Replacements in a minibinder against an MmcQ/YjbR family protein

The target is a putative DNA-binding protein of the MmcQ/YjbR family, from bacteria.

Target sequence: MSALDTLLAHALTYPEAWEDHPWGETVVKVRQKIFVFLGREAGEGCHVTVKLPRSGPFALDMPNVAATGYGLGRAGWVTAKFAAGEDVPLDLLRGWVKESYQAVAPKKLATLLGA

Starting binder, a 94-residue minibinder and the first template (the template is always the best design so far): GEEEEELEAIREFFRENSSEELRKMMKTVGEERSLEFVLEFLRALKEKGFPEKVVEEFEKMFEEAEEDGDLEEAIAAFLILLQARAEAAASDDD

The predicted pose of the binder on its target:
Amino acid sequence: MSALDTLLAHALTYPEAWEDHPWGETVVKVRQKIFVFLGREAGEGCHVTVKLPRSGPFALDMPNVAATGYGLGRAGWVTAKFAAGEDVPLDLLRGWVKESYQAVAPKKLATLLGA
Amino acid sequence: GEEEEELEAIREFFRENSSEELRKMMKTVGEERSLEFVLEFLRALKEKGFPEKVVEEFEKMFEEAEEDGDLEEAIAAFLILLQARAEAAASDDD
């Protein structure tokens, strides 16, 4: 199972999460809002875009993480890219998907996660 | 189907419209994240040949999102999707 498949499956475990493919991009939404973008890079590489209001500054210190373009870093969005064959830190990324869900989802749904 | 035709029209738009002006407008929209700027940007996209049906759908979506307090998230999603198409066009070194 690829890292992307693993993260997609994880994102779909959150309350009311659903998968969509706007313009060919794989995303997971809660209600009508996207909380994770998942994409392939050249070869077997991948990228993940999430909103990290708490972990963003820490994440941006990592060499493979950048503020999401067009000014969206100011809104807390980051993009992590992993080359083909690079280890994907799945436990870390699962935590980022959770943080993004909590940031994007209605408070009532985010509260169901307990943390 | 119709979603595949829409995607191809968007791909064609970015193959023909990779100007620095467009990139600057996207950055301004992402930094400001206001209804006024995103609607002005949608108008500019339409004038440059972006699919009109998509523009109309997003105009409606952004107006509803502002009323619901979701505008910033809606703008972020829109720009991230456009960025993916713009990057694909740039790397599609025909």

Every structure here is computed, and every effect on binding comes from a structure prediction model's scoring of the interface, not from a laboratory measurement.

Trial 1. Glu31, in the binder's helix 2, packs on the target's Arg74 and forms a salt bridge with it. Ala86, near the end of helix 5, makes only slight contact with the target's Tyr70. Tell me if E31W together with A86V compromises binding.

Prediction: Yes, binding is badly compromised, and the starting design remains the template. Neither Trp31 nor Val86 holds a steady contact with the target. Elsewhere the binder gains some: Ile80 reaches Thr49, Arg85 hydrogen-bonds to the backbone of Trp23, and Glu87 pairs with Lys81. These do not make up the loss. A likely factor is that tryptophan, being uncharged, cannot replace the salt bridge to Arg74, though the share of A86V is unknown.

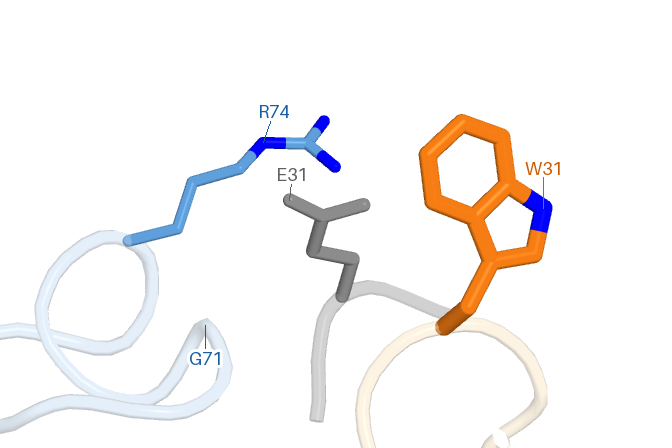
Close-up of E31W, with the old side chain in gray, the new one in orange and the target's Gly71 and Arg74 in blue. Only one of the repeated predictions is pictured each time, with dashes for its possible hydrogen bonds; the text follows the consensus of the predictions, so the two can differ.

Trial 2. Arg33, in a loop of the binder, packs on the target's Ala75. Phe78, in helix 5, packs on the target's Trp23. How would binding to the target shift if the binder took on R33D and F78N?

Prediction: It would likely weaken, by a large margin, so the template is unchanged. Asp33 loses its contact, while Asn78 hydrogen-bonds to Trp23. The whole binder also shifts: Leu7 and Ile10 come away from Trp23 and Asp70 from Lys33, while Ser19 and Leu22 move onto Tyr70. Perhaps a small polar amide cannot cover Trp23 as the aromatic ring of phenylalanine did, but the two replacements were made together and cannot be separated.

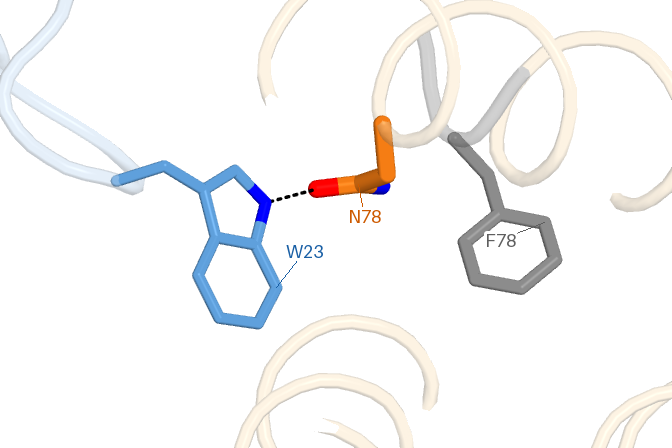
Close-up of F78N beside the target's Trp23.

Trial 3. Leu7 and Ile10 both lie in helix 1 of the binder, and both pack on the target's Trp23. Is the pair L7M and I10F expected to increase the affinity of the binder for the target?

Prediction: No; no change is expected, and the template stays as it was. Met7 and Phe10 both still pack on Trp23. Around them, Glu31 gains contact with Gly71 and Leu79 with Tyr70, Arg85 hydrogen-bonds to the backbone of Trp23, and Ala84 loses Glu25. The even result probably reflects like replacing like, since all four side chains are hydrophobic.

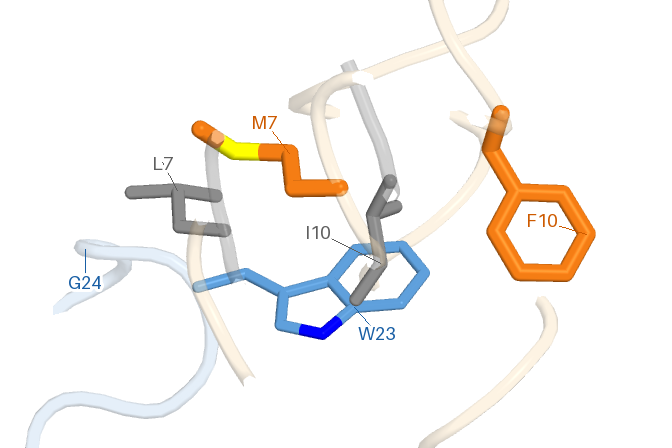
Close-up of L7M and I10F near the target's Trp23 and Gly24.

Trial 4. Met26 in helix 2 and Gln83 in helix 5 approach the target from different helices, yet both pack on its Tyr70. Does making M26Y and Q83N leave the binding affinity of the binder intact?

Prediction: No, affinity drops, plainly though not drastically, and the template is kept. Tyr26 and Asn83 both still touch Tyr70, and no other contact is seen to change. The contacts therefore do not explain the loss, and it cannot be assigned to either replacement.

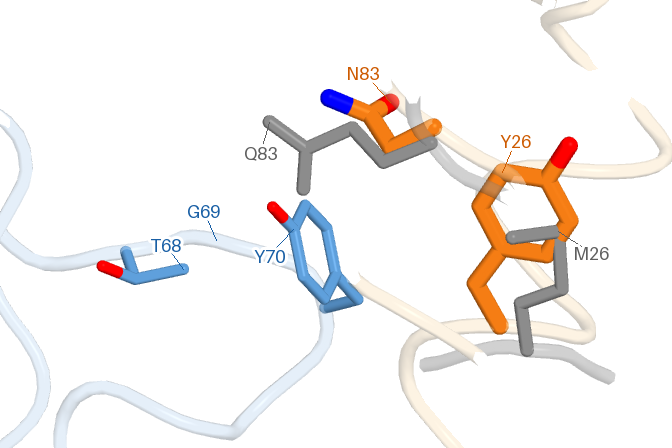
Close-up of M26Y and Q83N around the target's Thr68, Gly69 and Tyr70.

Trial 5. Met26 comes up again, packed on the target's Tyr70, this time paired with Leu79 of helix 5, which packs on the target's Leu72. Claim: the variant with M26E and L79F is a better binder than the template. Agree or disagree?

Prediction: Disagree; it binds much worse, and the template stands. Glu26 still touches Tyr70, but Phe79 now lies against Tyr70 instead of Leu72. Two polar contacts appear, a hydrogen bond from Gln83 to the backbone of Gly69 and a salt bridge between Glu87 and Lys81, without rescuing the design. One plausible cost is that Leu72 loses a hydrophobic neighbor, though M26E may matter as much.

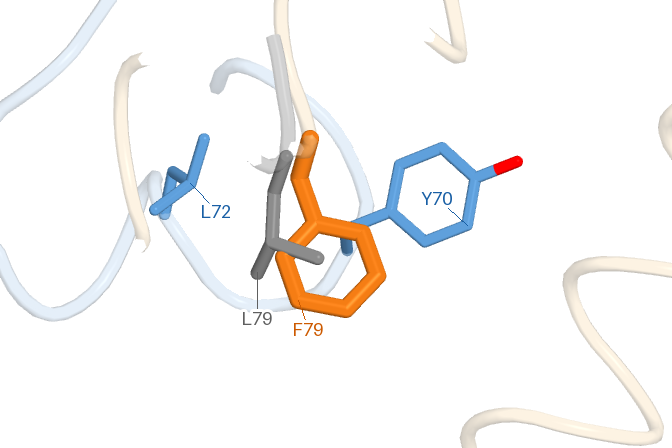
Close-up of L79F near the target's Tyr70 and Leu72.

Trial 6. Here two replacements already met in other company are combined: M26Y, at the residue packed on the target's Tyr70, and A86V, at the residue that only grazes the same tyrosine. If we make both, do we lose affinity?

Prediction: Yes, affinity falls, and by a lot; neither change is adopted. Tyr26 keeps its contact with Tyr70, Val86 has no steady one, Ala76 comes off Leu72, and Ile80 gains Thr49. These are small changes for so large a loss, so the contacts explain it only in part. Both variants carrying A86V are predicted to fare very badly, which casts suspicion on it without isolating it.

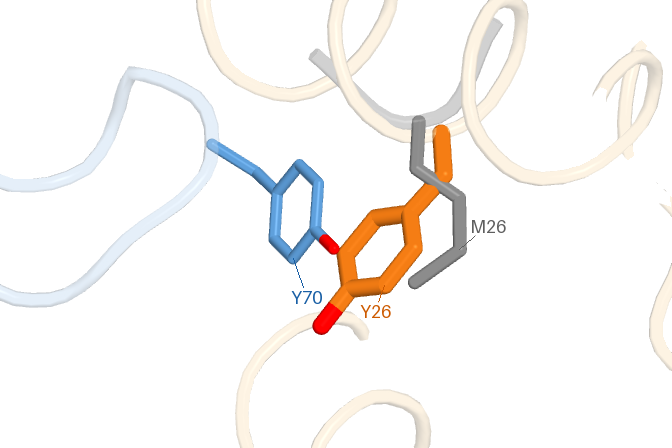
Close-up of M26Y beside the target's Tyr70.

Trial 7. Lys27, in helix 2, packs on the target's Tyr70. Glu73, in helix 5, packs on the target's Lys33 and forms a salt bridge with its Lys51. Tell me if K27R with E73D compromises binding.

Prediction: It doesn't; it strengthens it. Both replacements are carried forward, and this variant is the new template. Arg27 still packs on Tyr70. Asp73 still packs on Lys33, and now forms salt bridges with both Lys33 and Lys51. An acid paired with two lysines instead of one is a reasonable explanation, although any contribution from K27R is not separated out.

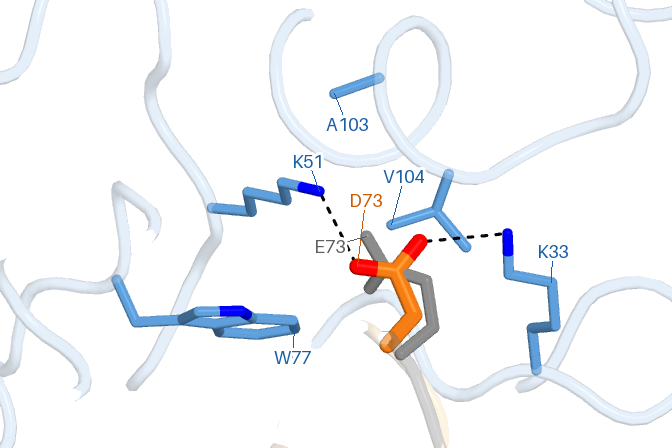
Close-up of E73D near the target's Lys33, Lys51, Trp77, Ala103 and Val104.

Trial 8. Ile80 and Leu81 are neighbors in helix 5. Ile80 packs on the target's Phe37, Thr68, Leu72 and Trp77, and Leu81 on its Pro22, Trp23, Glu25 and Phe37. How would binding to the target shift if the binder took on I80V and L81N?

Prediction: It would likely weaken severely, and the template does not change. The model no longer settles on a trustworthy placement of the binder, so there are no new contacts to interpret. The probable reason is that L81N puts a polar amide where a hydrophobic side chain had lain against Trp23 and Phe37. How much I80V adds, by trimming the neighboring side chain, is unknown.

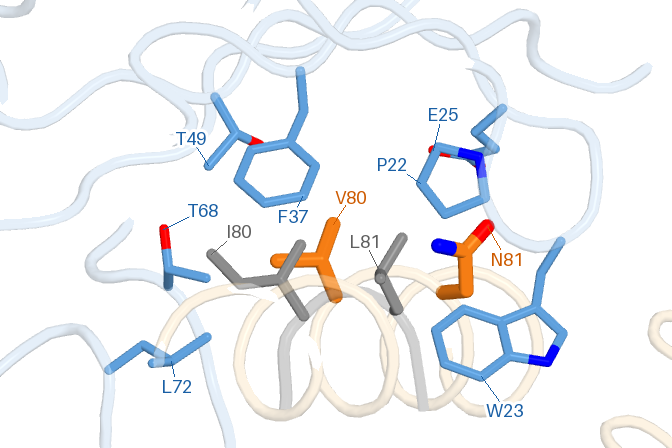
Close-up of I80V and L81N among the target's Pro22, Trp23, Glu25, Phe37, Thr49, Thr68 and Leu72.

Trial 9. Asp70, in helix 5, packs on the target's Lys33 and forms a salt bridge with it. Ile80 packs on the target's Phe37, Thr68, Leu72 and Trp77. Is the combination of D70Q and I80R expected to increase the affinity of the binder for the target?

Prediction: No; a large decrease is expected, and both positions stay as they were in the template. Gln70 still rests on Lys33, but without the salt bridge. Arg80 keeps Phe37 and hydrogen-bonds to His47 and Thr49, yet gives up Thr68, Leu72 and Trp77. Arg33 also loses Ala75, while Arg85 gains a hydrogen bond to the backbone of Trp23. A charged side chain is probably a poor substitute for isoleucine in this largely hydrophobic spot, with the lost salt bridge as a possible second cost.

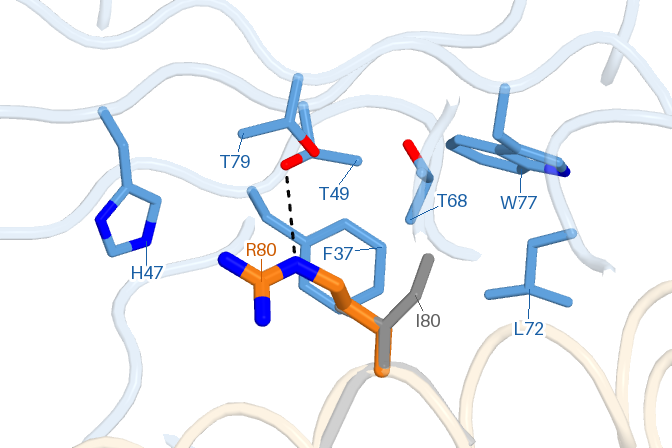
Close-up of I80R near the target's Phe37, His47, Thr49, Thr68, Leu72, Trp77 and Thr79.

Trial 10. Arg27, which entered with the current template, packs on the target's Tyr70. Asp70 packs on the target's Lys33 and forms a salt bridge with it. Does making R27I and D70L leave the binding affinity of the binder intact?

Prediction: No, affinity drops sharply, and the template holds. Ile27 still touches Tyr70 and Leu70 still touches Lys33, but the salt bridge is gone. Leucine has no charge to offer a lysine, which probably accounts for part of the loss; R27I may account for some as well.

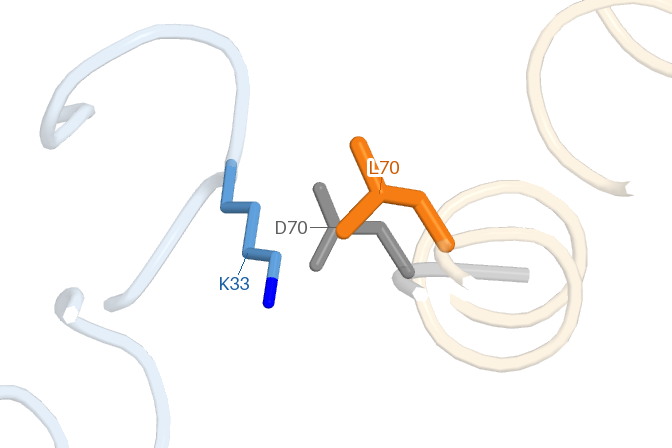
Close-up of D70L beside the target's Lys33.

Trial 11. Ile80 packs on the target's Phe37, Thr68, Leu72 and Trp77. Arg85, farther along helix 5, packs on the target's Trp23 and forms a salt bridge with its Glu25. Claim: the variant with I80F and R85N is a better binder than the template. Agree or disagree?

Prediction: Disagree; it binds far worse, and the template is retained. Once more the model finds no dependable placement, so the new side chains cannot be assigned contacts. Asparagine carries no charge to pair with Glu25, which may be part of the trouble. Phe80 is still hydrophobic but bulkier than isoleucine, and its own effect remains open.

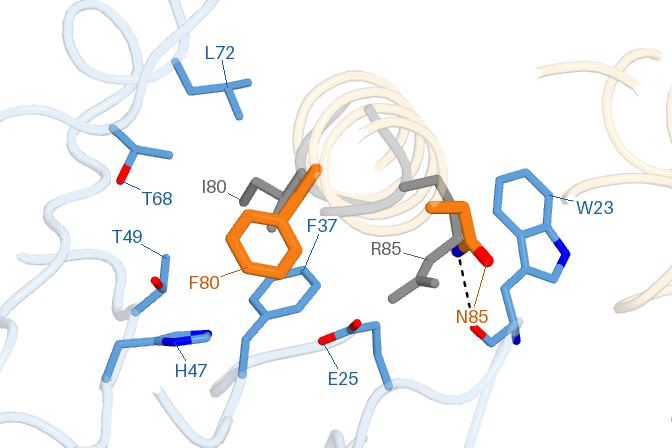
Close-up of I80F and R85N near the target's Trp23, Glu25, Phe37, His47, Thr49, Thr68 and Leu72.

Trial 12. Met26 packs on the target's Tyr70, and Leu82, in helix 5, packs on the target's Trp23. If we make M26I and L82A, do we lose affinity?

Prediction: Yes, affinity falls a long way, and neither replacement is kept. Ile26 has no steady contact with the target, and Ala82 only just reaches Trp23. Leu7 gains Gly24 and Val54 gains Trp23, which is not enough to compensate. Alanine is probably too small to cover the tryptophan as leucine did, but the lost contact at position 26 could matter equally.

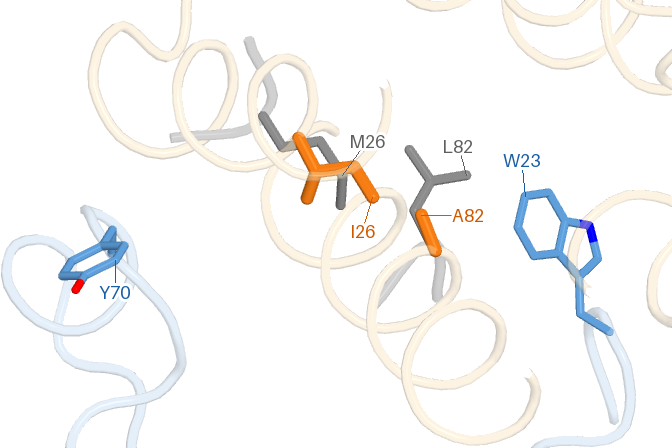
Close-up of M26I and L82A near the target's Trp23 and Tyr70.

Trial 13. Ile80 packs on the target's Phe37, Thr68, Leu72 and Trp77, and Ala84, one helical turn later, packs on the target's Glu25. Tell me if I80L with A84Q compromises binding.

Prediction: Yes, binding is heavily compromised, and the template is untouched. Leu80 keeps Phe37, Thr68 and Leu72 and adds Thr49, but loses Trp77. Gln84 still packs on Glu25. Elsewhere, Phe78 comes away from Trp23, and Arg33 sits close to the like-charged Arg74. Leucine is the same size as isoleucine but branches differently, so a poorer fit against Trp77 is one possible reason; A84Q is another suspect.

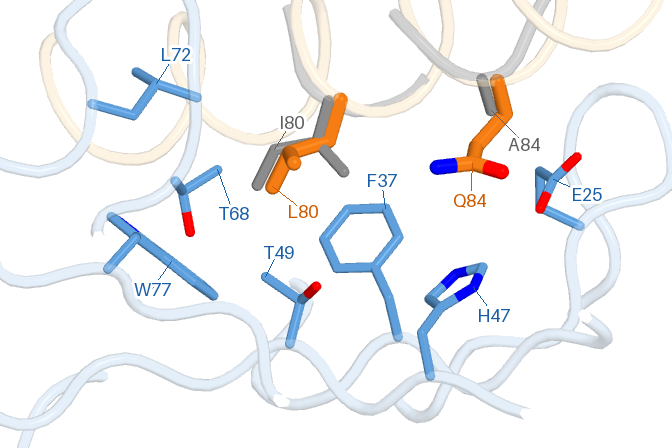
Close-up of I80L and A84Q around the target's Glu25, Phe37, His47, Thr49, Thr68, Leu72 and Trp77.

Trial 14. In the template, Glu6 of helix 1 hydrogen-bonds to the target's Trp23, and Ala84 packs on the target's Glu25. How would binding to the target shift if the binder took on E6I and A84R?

Prediction: It would probably not shift, so the template is left alone. Ile6 has no steady contact. Arg84 packs on Glu25 and His47, forms salt bridges with Glu25 and Glu41, and hydrogen-bonds to His47, but it also lies near the like-charged Lys81. Val54 gains contact with Trp23. The new attractions may be offset by the lost hydrogen bond and the nearby lysine.

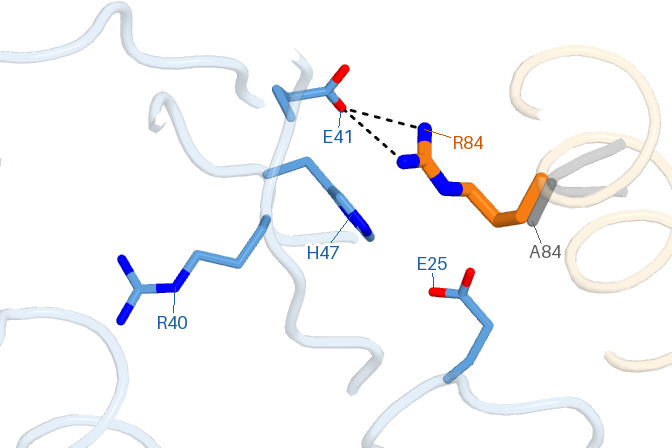
Close-up of A84R near the target's Glu25, Arg40, Glu41 and His47.

Trial 15. Glu3, near the start of helix 1, has no steady contact with the target. Leu7, one turn on, packs on the target's Trp23. Is the pair E3Q and L7G expected to increase the affinity of the binder for the target?

Prediction: Yes, an increase is expected. Both replacements are carried forward, giving a new template that also keeps Arg27 and Asp73. Gln3 hydrogen-bonds to the backbone of Trp23, while Gly7 merely grazes that residue. Glu31 gains a salt bridge with Arg74, and Arg23 loses Tyr70. The new polar contacts probably outweigh the lost packing, though the separate effects of E3Q and L7G are not known.

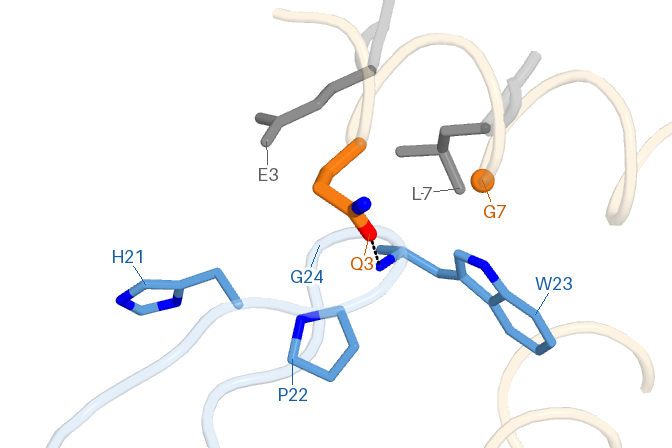
Close-up of E3Q and L7G near the target's His21, Pro22, Trp23 and Gly24.

Trial 16. Gln3 now hydrogen-bonds to the backbone of the target's Trp23, and Ala84 packs on the target's Glu25. Does making Q3L and A84Q leave the binding affinity of the binder intact?

Prediction: No, affinity drops steeply, and the template keeps Gln3 and Ala84. Leu3 has no steady contact, while Gln84 still packs on Glu25. Glu31 loses its salt bridge with Arg74, and Leu81 loses Glu25. The side chain of leucine cannot form the hydrogen bond that glutamine made, which is a likely part of the cost. A84Q has now accompanied two large losses, each time with a partner that could also be responsible.

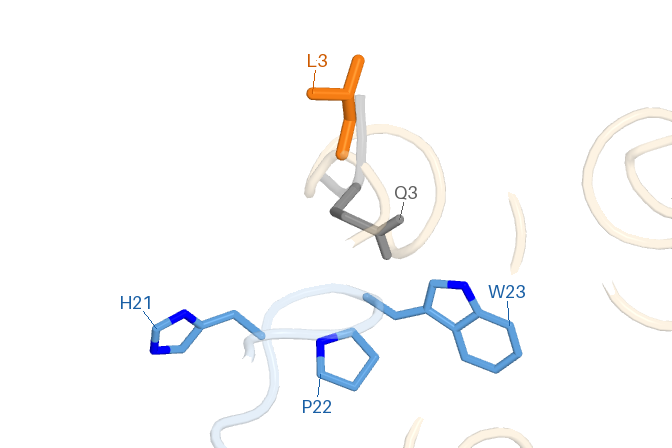
Close-up of Q3L near the target's His21, Pro22 and Trp23.

Trial 17. Glu57 and Lys60 both lie in helix 4, and neither has a steady contact with the target. Claim: the variant with E57Q and K60R is a better binder than the template. Agree or disagree?

Prediction: Disagree; it's about equal, and the template remains in place. Gln57 and Arg60 do not contact the target either. With no part in the interface before or after, these side chains probably have little direct influence on binding.

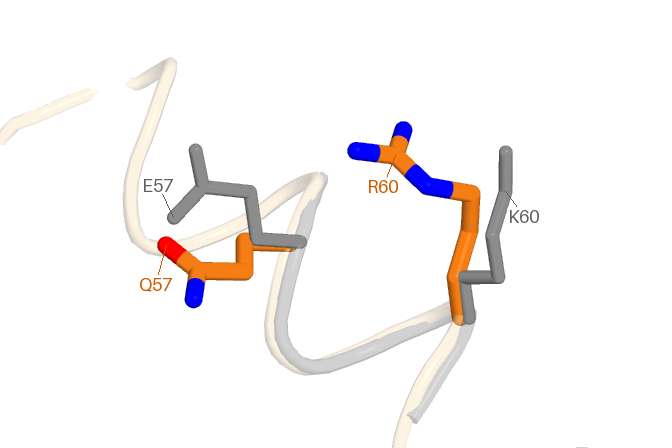
Close-up of E57Q and K60R, where no target residue is close enough to be drawn.

Trial 18. Gln83 packs on the target's Tyr70, and its neighbor Ala84 packs on the target's Glu25. If we make Q83G and A84R, do we lose affinity?

Prediction: No, affinity is kept, with no gain to justify a new template. Gly83 has only a marginal contact with Tyr70. Arg84 packs on Glu25 and His47, forms a salt bridge with Glu25 and hydrogen-bonds to His47. Leu79 gains Tyr70, while Glu31 loses its salt bridge with Arg74. Gains and losses seem roughly to cancel.

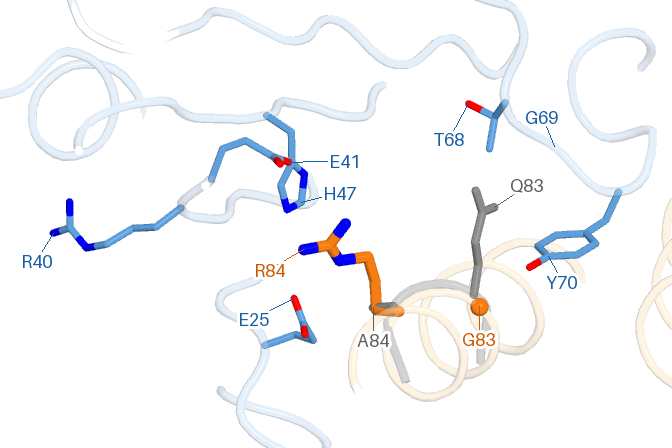
Close-up of Q83G and A84R near the target's Glu25, Arg40, Glu41, His47, Thr68, Gly69 and Tyr70.

The best design overall is therefore the template formed by E3Q and L7G on top of K27R and E73D. It is predicted to bind far better than the starting design.

Final binder: GEQEEEGEAIREFFRENSSEELRKMMRTVGEERSLEFVLEFLRALKEKGFPEKVVEEFEKMFEEAEEDGDLEDAIAAFLILLQARAEAAASDDD

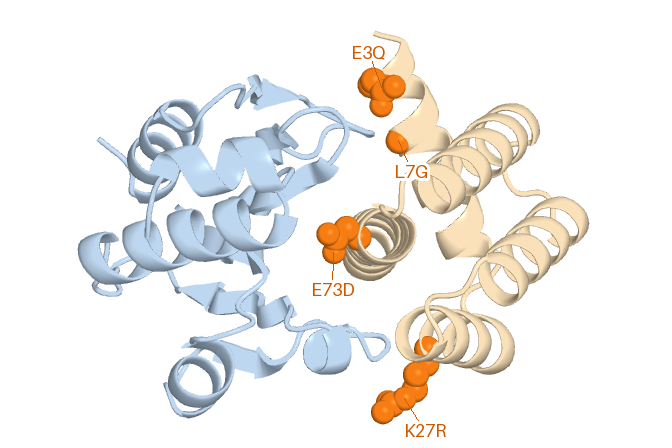
The whole final complex, with the target in pale blue, the binder in pale orange and the side chains that differ from the start shown as orange spheres.

What does this target want from a binder? The predictions favor a helix 5 that is hydrophobic in its middle and charged toward its ends. Ile80 sits against the target's Phe37, Thr68, Leu72 and Trp77, and valine, leucine, phenylalanine and arginine there all came with large predicted losses, always beside a second replacement. Isoleucine is the safest choice. Leu81, Leu82 and Phe78 gather around the target's Trp23, and the variants that made one of them polar or small fared badly, so large hydrophobic side chains are favored there.

The target's lysines and arginine call for acids. Asp70 and Asp73 face Lys33 and Lys51, and Glu31 faces Arg74; each variant that removed the charge at 70 or 31 lost heavily, though never as a lone change. At 73, aspartate came with a gain. Arg85 answers the target's Glu25 and is best kept. At position 84, arginine was tolerated twice, whereas glutamine accompanied two large losses.

Helix 1 is more forgiving. Leu7 could become methionine beside I10F without a predicted change, or glycine beside E3Q with a gain. Glutamine at position 3, able to hydrogen-bond to the backbone of Trp23, looks better than leucine. Against Tyr70, methionine at 26 is the favored choice, since tyrosine, glutamate and isoleucine all accompanied losses. What to avoid, then, is a polar or undersized residue against Trp23, a change at Ile80, and an uncharged residue where an acid meets a lysine or arginine.